The target was a HIRAN domain-containing protein from Gemmatimonadota.

Target sequence: MIPPLPQDHPATFRTSVHGTIFADRAARIDQLGEGDALVLIPDPPMEDDPMVWVHLGTGDPLGHLPPEINQWMATWLLRGGSATATVAKLHGHDVPSYKRLIIEITCAQPDT

Starting binder sequence: MPEPELTPQQNELLVALAEDPERMRRFVERLAETDPELAAKFGPPEQIEELARRRLAERRAAQ

Predicted structure:
């Protein structure tokens, strides 16, 4: 069963990836290309402020979603929500780290 | 016993938890406390742990 999205939230949206300033994550991001598939992994419910993590397909982390998305999406994914993520835009060092990796998320919606 | 149908994201979480027994234990405890219906879908703790280990093994074999 696919749980409902928050009221009026679009099923497809773009967002920045945060926590990308660390050298190991920045190096991984430098090797990405537009359209590359990424993996979303929610924190388990024992975390006080669960986040949704963004990983390479190989399993290495790149960062996490912004707070306003984590707020609903961590639980949504845990409860059976399903989403895909792809690289939408990549920016260089002339842009702050939290704006350098932009992904597009497409959330599965219930039939009917 | 039939395996539960899990989403790709739920499977990824189980794979990550299989590598960390302390987080796995807390996961099964907290899930039962916060969402008993979802906990029932995942099954008893030992069944969840075995599923997670199998998913991790499948992942490693594919790489």
């Amino acid at each position: 069963m696919i749980p409902p999205l928050p009221q009026d939230h679009p099923a497809t949206f773009r967002t920045s990836v945060h926590g990308t300033i660390f050298a190991d994550r920045a190096a991984r991001i430098d090797q990405l290309g537009e359209g590359d598939a990424l993996v979303l992994i929610p924190d388990p419910p024992m975390e006080d402020d669960p986040m949704v993590w963004v990983h390479l397909g190989t399993g290495d982390p790149l960062g996490h979603l912004p707070p306003e998305i984590n707020q609903w999406m961590a639980t949504w994914l845990l409860r059976g929500g399903s989403a895909t993520a792809t690289v939408a835009k990549l920016h260089g060092h002339d842009v702050p780290s939290y704006k350098r990796l932009i992904i597009e998320i497409t959330c599965a919606q219930p039939d009917t | 016993m039939p395996e539960p149908e899990l989403t790709p994201q739920q499977n990824e979480l189980l794979v990550a938890l299989a590598e960390d027994p302390e987080r796995m234990r807390r996961f099964v405890e907290r899930l039962a406390e916060t969402d008993p219906e979802l906990a029932a879908k995942f099954g008893p703790p030992e069944q969840i742990e075995e599923l997670a280990r199998r998913r991790l093994a499948e992942r490693r074999a594919a790489q």

Every structure and every effect on binding described here came from computation, and none from experiment.

When it came to L13R+R26L, predicted binding to the target got much worse. In the starting design, the binder's L13 in helix 1 rested against the target's P44, and its R26 in helix 2 lay against the target's M46. The variant could not be placed on the target reliably. A charged arginine may have been a poor partner for the nonpolar proline ring, but the effects of the two mutations could not be separated.

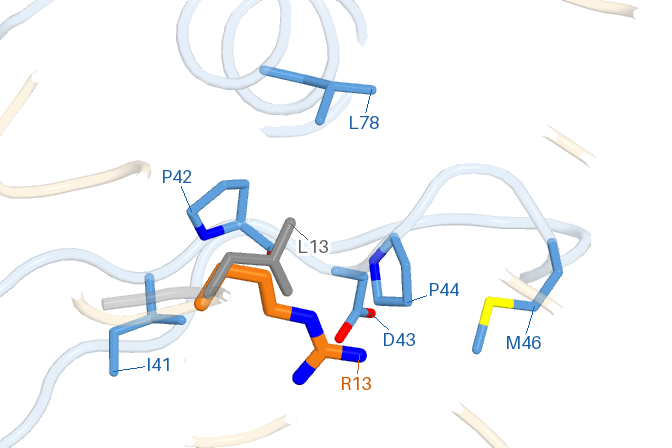
L13R laid onto the earlier design's pose near target P42, D43 and P44, with the old side chain gray, the new one orange and the target's residues blue. Here and below, any dashes link polar atoms that lie close in one sampled model; the text follows the consensus of the predictions, so the two can differ.

R26K+L31Y was expected to weaken the complex relative to the starting design. Lysine kept the charge of the binder's R26, the neighbor of target M46, while tyrosine added bulk in helix 2 where L31 had only grazed target P45. No dependable binding geometry emerged, and either mutation could have been responsible.

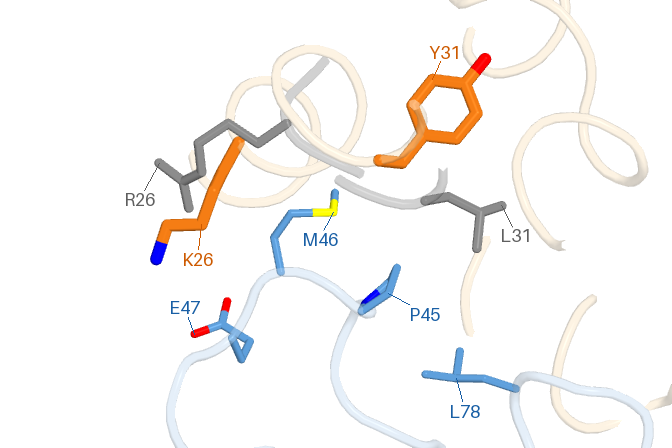
R26K+L31Y, shown with target P45, M46, E47 and L78.

In the R26F variant, the binder's predicted hold on the target was weaker. Phenylalanine might seem a natural partner for the target's M46, since aromatic rings often sit well against methionine, yet the model found no convincing arrangement for this complex. A hydrophobic side chain was evidently not enough at this position, and the starting design remained the running best.

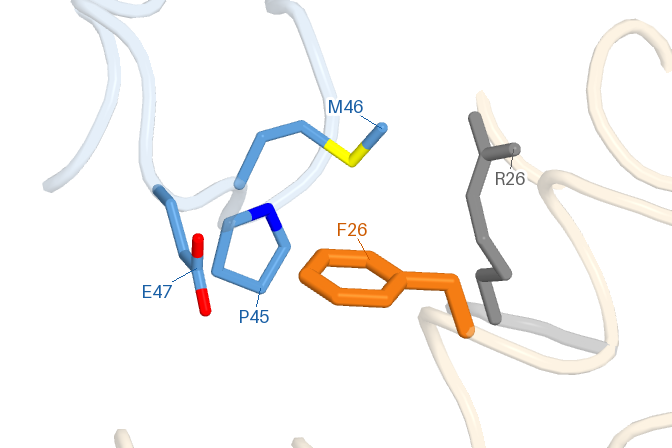
R26F, shown with target P45, M46 and E47.

Predicted affinity following T7S+R26H turned out higher. In the loop before helix 1, the binder's T7 had touched target G80 and S82, whereas the smaller serine touched only G80. H26 kept the contact that arginine had made with target M46.

Elsewhere, the binder's L31 and T34 came against M46, and its R23 exchanged contacts with target P44 and M46 for a salt bridge to target E47. The binder's Q9 lost its contact with target L40. A compact, polar histidine may have let helix 2 settle better around the methionine, although neither mutation was tested alone. Both were carried forward in the new running best.

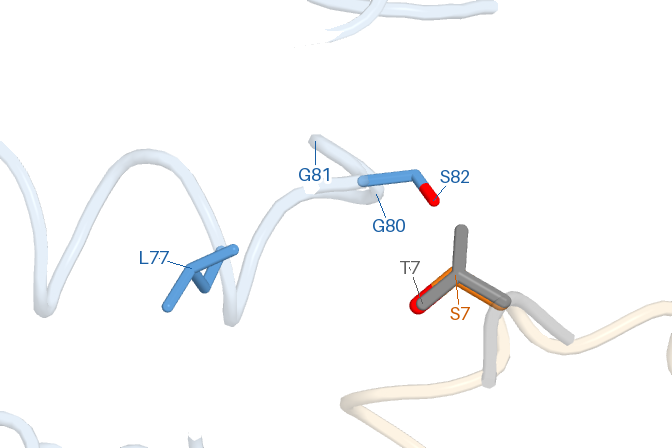
T7S, shown with target L77, G80, G81 and S82.

When Q9M was introduced, the computed verdict for binding was severe impairment. The binder's Q9, in helix 1, had lain against target P42 and L77 and formed a hydrogen bond to the backbone of target A83. Methionine is similar in length but lacks the amide, and the variant's position on the target became uncertain. This suggested that the site needed a hydrogen-bonding group as well as a side chain to fill it.

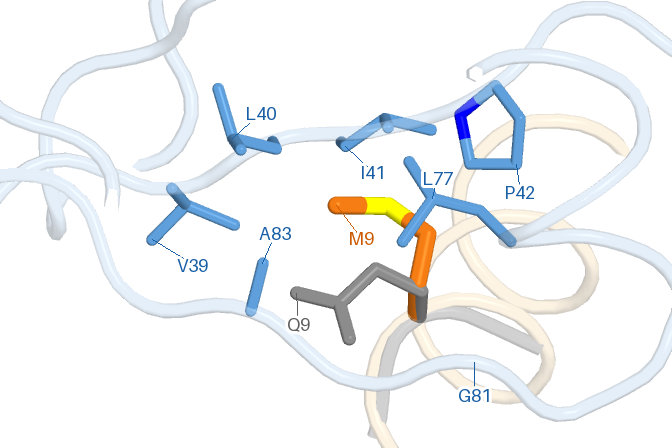
Q9M laid onto the earlier design's pose near target L40, P42, L77 and A83.

With E37K, the binder was predicted to grip the target far less well. Its E37, in helix 3, had formed a salt bridge with target R79, whereas lysine made no lasting contact with the target. The binder's F27 and L31 also left target M46, and its Q9 left target P42. New contacts from binder R23 to M46 and from F27 to target P45 did not compensate. The likely cause was the charge reversal, which replaced attraction to the arginine with repulsion.

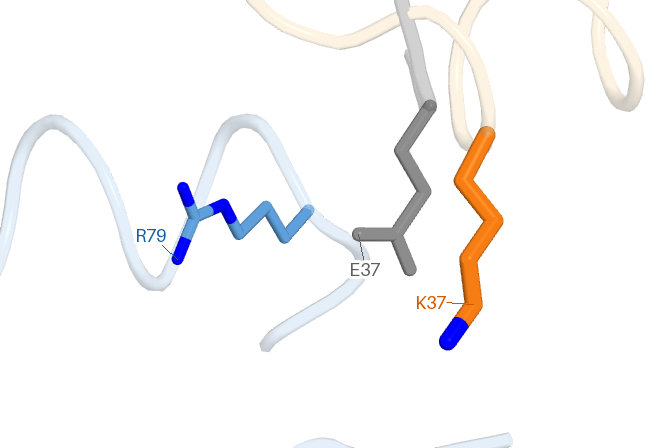
E37K, shown with target R79.

As for D35W, modelled binding got much worse. The binder's D35, in the loop between helices 2 and 3, was another salt-bridge partner of target R79. Tryptophan removed that charge and put a large ring system into a short turn, and the variant had no well-defined placement. Together with E37K, this suggested that both acids mattered, although bulk may also have contributed here.

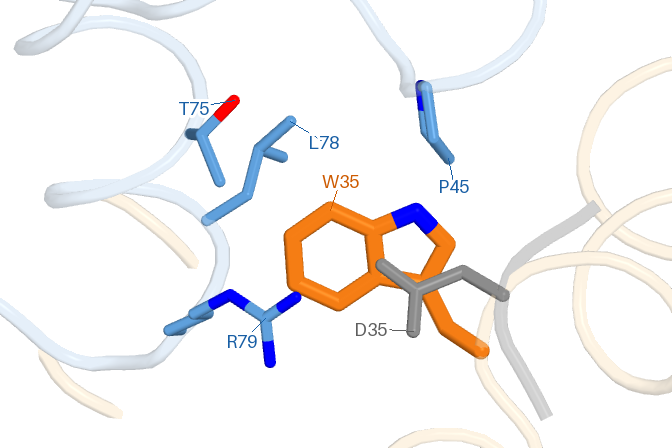
D35W, shown with target P45, T75, L78 and R79.

P8G was expected to weaken the complex with the target. The binder's P8, at the start of helix 1, had only brushed target S82, and glycine made no persistent contact. So small a change in contacts explained little. Proline restricts the backbone and often suits the first turn of a helix, so flexible glycine may have loosened the segment that presented Q9 to the target.

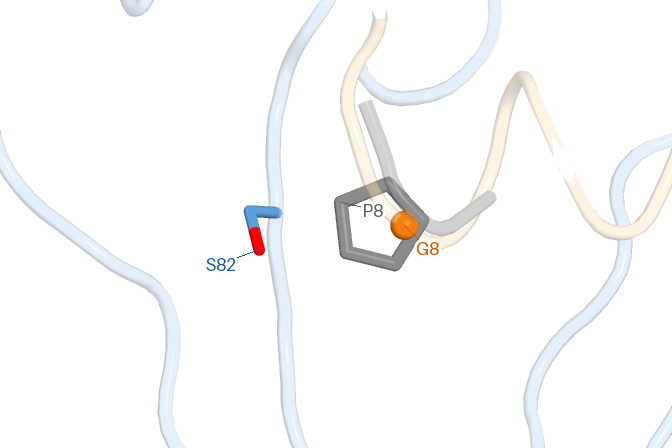
P8G, shown with target S82.

In the L13K variant, the predicted hold on the target was far weaker. The binder's leucine had rested on target P44, and with lysine in its place no reliable complex was obtained. Unlike the earlier L13R, this mutation came alone. Both results fit the inference that position 13 needed a nonpolar side chain, since covering a charged group with a hydrophobic surface costs it favorable interactions with water.

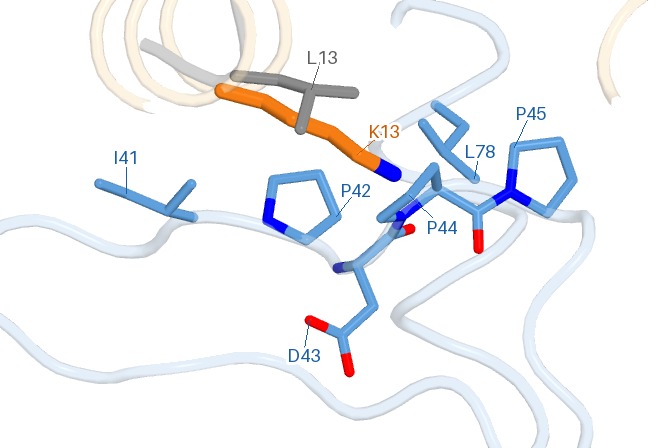
L13K laid onto the earlier design's pose near target I41, P42, D43 and P44.

Computed affinity following E12V turned out much lower. The binder's E12, in helix 1, lay against V39 and I41 on a strand of the target, and valine touched the same residues. The losses appeared elsewhere: binder Q9 left target P42, L13 left target P44, and R23 lost its salt bridge to target E47, although F27 gained target P45. Valine branches close to the backbone and is less comfortable in a helix, so it may have disturbed how the binder sat despite its apparently suitable neighbors.

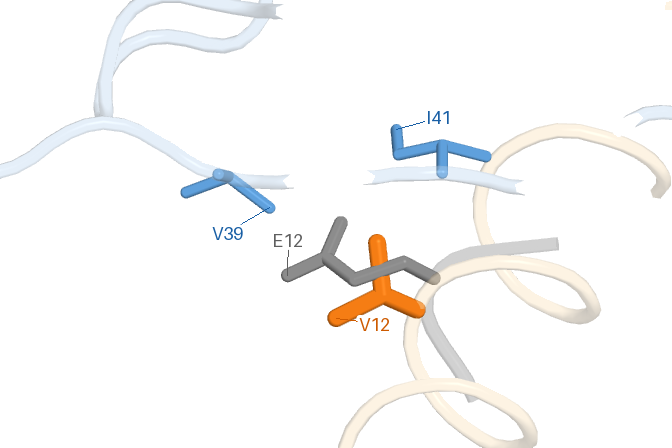
E12V, shown with target V39 and I41.

When Q9N was introduced, the predicted verdict for binding was improvement. Asparagine kept glutamine's hydrogen bond to the backbone of target A83 and its contact with target L77. It gave up target P42 but added a hydrogen bond to the backbone of target L40, while the binder's L13 gained a contact with target I41. With one methylene fewer, the side chain apparently held its amide at a suitable distance to bridge both stretches of backbone. Q9N joined T7S+R26H in the running best.

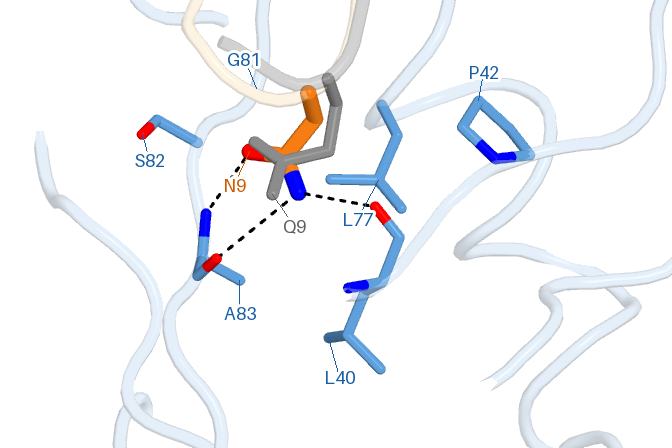
Q9N, shown with target L40, P42, L77 and A83.

With E12K, the modelled grip on the target was far worse. Lysine still lay against target V39 and I41, but the binder's L13 lost target P44, and its L31 and T34 lost target M46. New contacts from binder Q10, R23 and F27 to target G80, P44 and P45, respectively, did not make up for this. Lysine suits helices well, so helix preference could not explain both substitutions at position 12. Both removed a negative charge, which may have mattered, though the contacts did not show why.

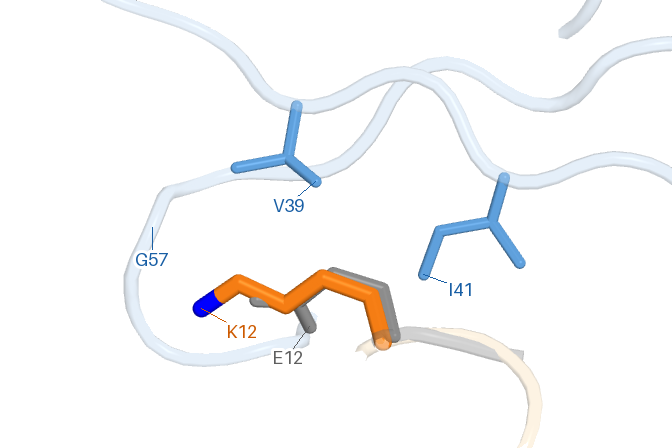
E12K, shown with target V39, I41 and G57.

Turning to N9S, predicted binding got worse. Serine retained the hydrogen bond to the backbone of target L40 and the contact with target L77, but the bond to target A83 disappeared, as did the contact between binder L13 and target I41. The short hydroxyl side chain seemed able to do only part of the work of asparagine, whose amide can donate and accept hydrogen bonds through separate atoms.

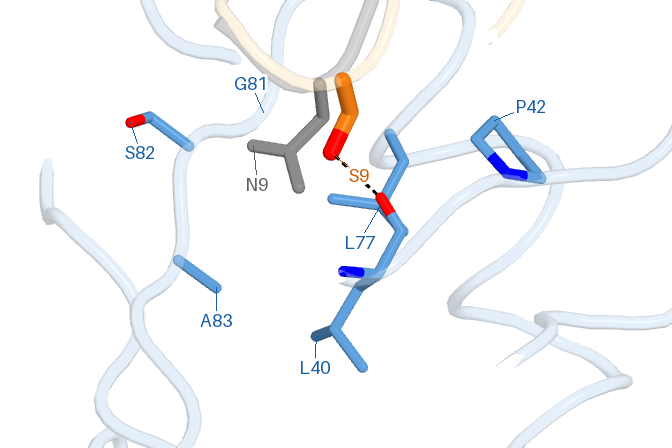
N9S, shown with target L40, L77, S82 and A83.

R30V was expected to weaken the complex. The binder's R30, in helix 2, had lain against target M46. Valine kept that contact and added target P45, which binder F27 also reached. However, the binder's L31 lost both P45 and M46, and its R23 lost a salt bridge with target D43. The short, branched residue may have changed how the helix met the target loop, so that a local gain came at the expense of its neighbors.

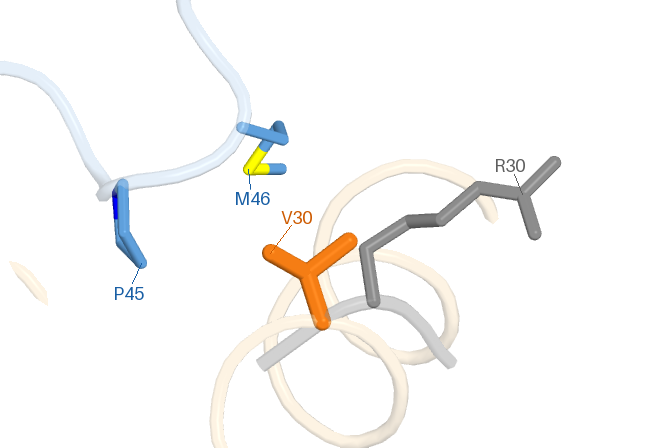
R30V, shown with target P45 and M46.

In the F27L variant, the computed hold on the target was much weaker. The binder's F27, in helix 2, had spanned target P44 and M46, whereas leucine reached only target P45. Binder L31 lost P45 and M46, and T34 lost P45, although R23 gained P44. Leucine preserved hydrophobicity, so the result pointed to size and shape: a broad, flat ring probably fitted the proline and methionine in a way that a smaller aliphatic group could not.

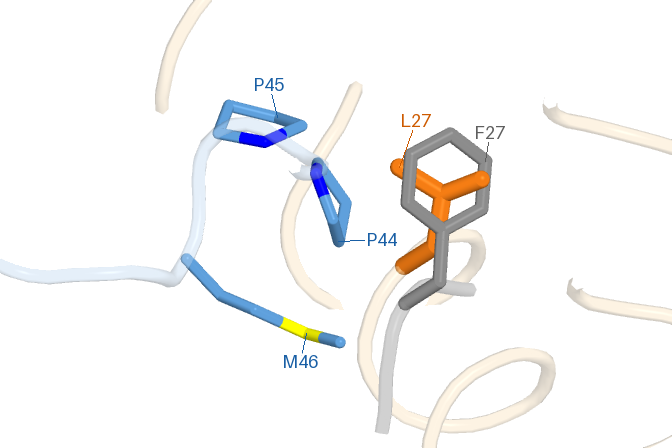
F27L, shown with target P44, P45 and M46.

Predicted affinity following N9L+E37Y turned out far lower. Leucine removed the binder amide that had bonded to the backbone of target L40 and A83, and tyrosine removed the charge that E37 had offered target R79. The model could not settle on a bound arrangement. Each loss was a plausible cause given the earlier variants, but their shares could not be assigned.

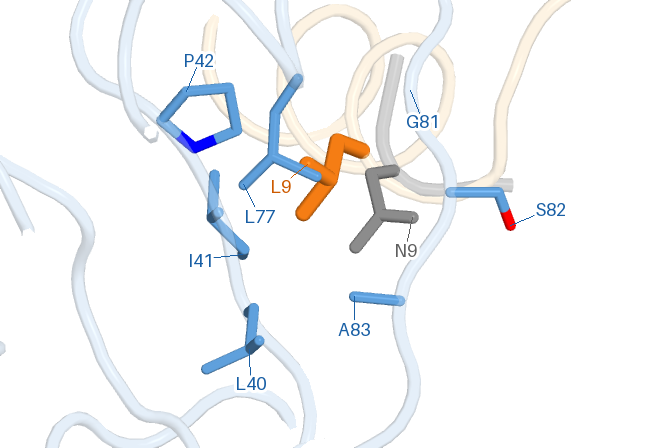
N9L laid onto the earlier design's pose near target L40, L77 and A83.

When E5V was introduced, the computed verdict for binding was improvement. Position 5 lay in the binder's N-terminal loop, where neither glutamate nor valine made a sustained contact with the target, so the contacts did not explain the gain. An indirect effect on the loop or on overall charge was possible. E5V was carried forward with T7S+Q9N+R26H as the running best.

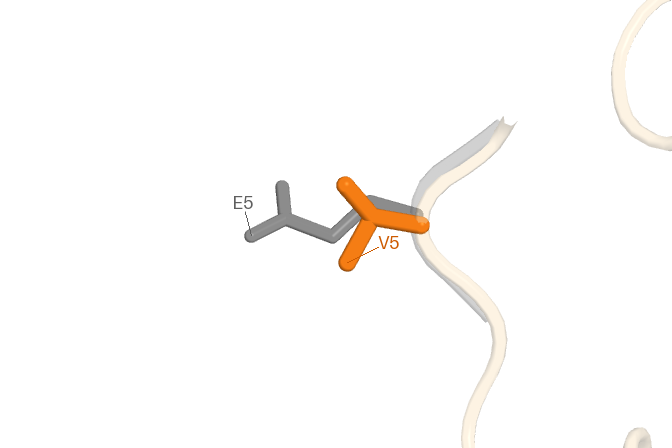
E5V, with no target residue close enough to be drawn.

With H26R+F27D, the binder was predicted to grip the target far worse. Its H26 had touched target M46, and its F27 had covered target P44 and M46, but neither replacement stayed in contact. The binder shifted on the target, losing the contact of its L13 with P44 and the salt bridge of its R23 with target E47. Arginine at position 26 had been tolerated in the starting design, which made the exchange of a ring for a small acid the likelier culprit, though this variant did not isolate it.

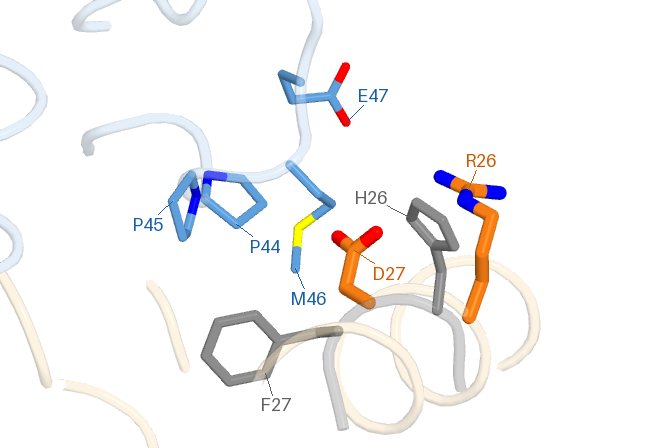
H26R+F27D, shown with target P44, P45, M46 and E47.

When it came to N9R, predicted binding got much worse. The binder's N9 had fitted beside target L77 while bonding to the backbone of target L40 and A83, and the arginine variant could not be positioned with any certainty. Arginine donates hydrogen bonds readily, but it was probably too long for this site, and its side chain could not accept a bond as the amide could.

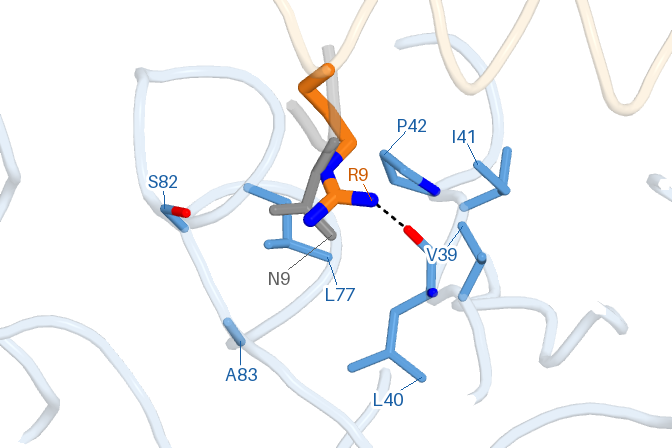
N9R laid onto the earlier design's pose near target L40, P42, L77 and A83.

The best design overall carried E5V+T7S+Q9N+R26H. It was predicted to bind far better than the starting design, and its interface was modelled with confidence.

Final binder sequence: MPEPVLSPNQNELLVALAEDPERMRHFVERLAETDPELAAKFGPPEQIEELARRRLAERRAAQ

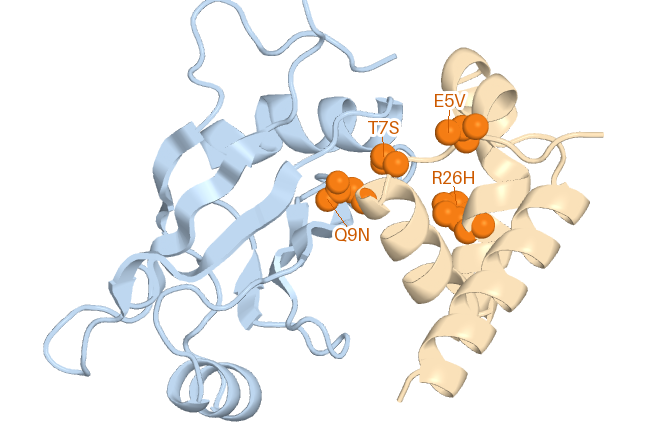
The whole final complex, with the target pale blue, the binder pale orange and the side chains that differ from the start as orange spheres.

Along the binder's helix 1, the predictions favored a short, neutral amide at position 9 to bond with the backbone of target L40 and A83. Glutamine and serine served less well than asparagine, and nonpolar or long basic residues fared much worse. They also favored proline at position 8, glutamate at 12 against target V39 and I41, and nonpolar leucine at 13 against target I41 and P44. Binder Q10 supplied a hydrogen bond to the backbone of target L78, but was never varied.

Around the target's loop from D43 to E47, the predictions favored an aromatic ring at binder position 27 and arginine over valine at 30. Binder H26, L31 and T34 also gathered around target M46, L38 met target P45 and L78, and R23 paired with target D43 and E47. Histidine at 26 was supported only together with serine at 7, and valine at 5 helped for reasons the contacts left open. Facing target R79, the predictions favored acids at both binder positions 35 and 37.

The changes to avoid, by these predictions, were removing those acids, putting a positive charge at binder position 9, 12 or 13, shrinking the ring at 27, and making position 8 flexible. A nonpolar neighbor on the target was not reason enough to add a hydrophobic residue, as E12V, R26F and R30V each lowered predicted binding.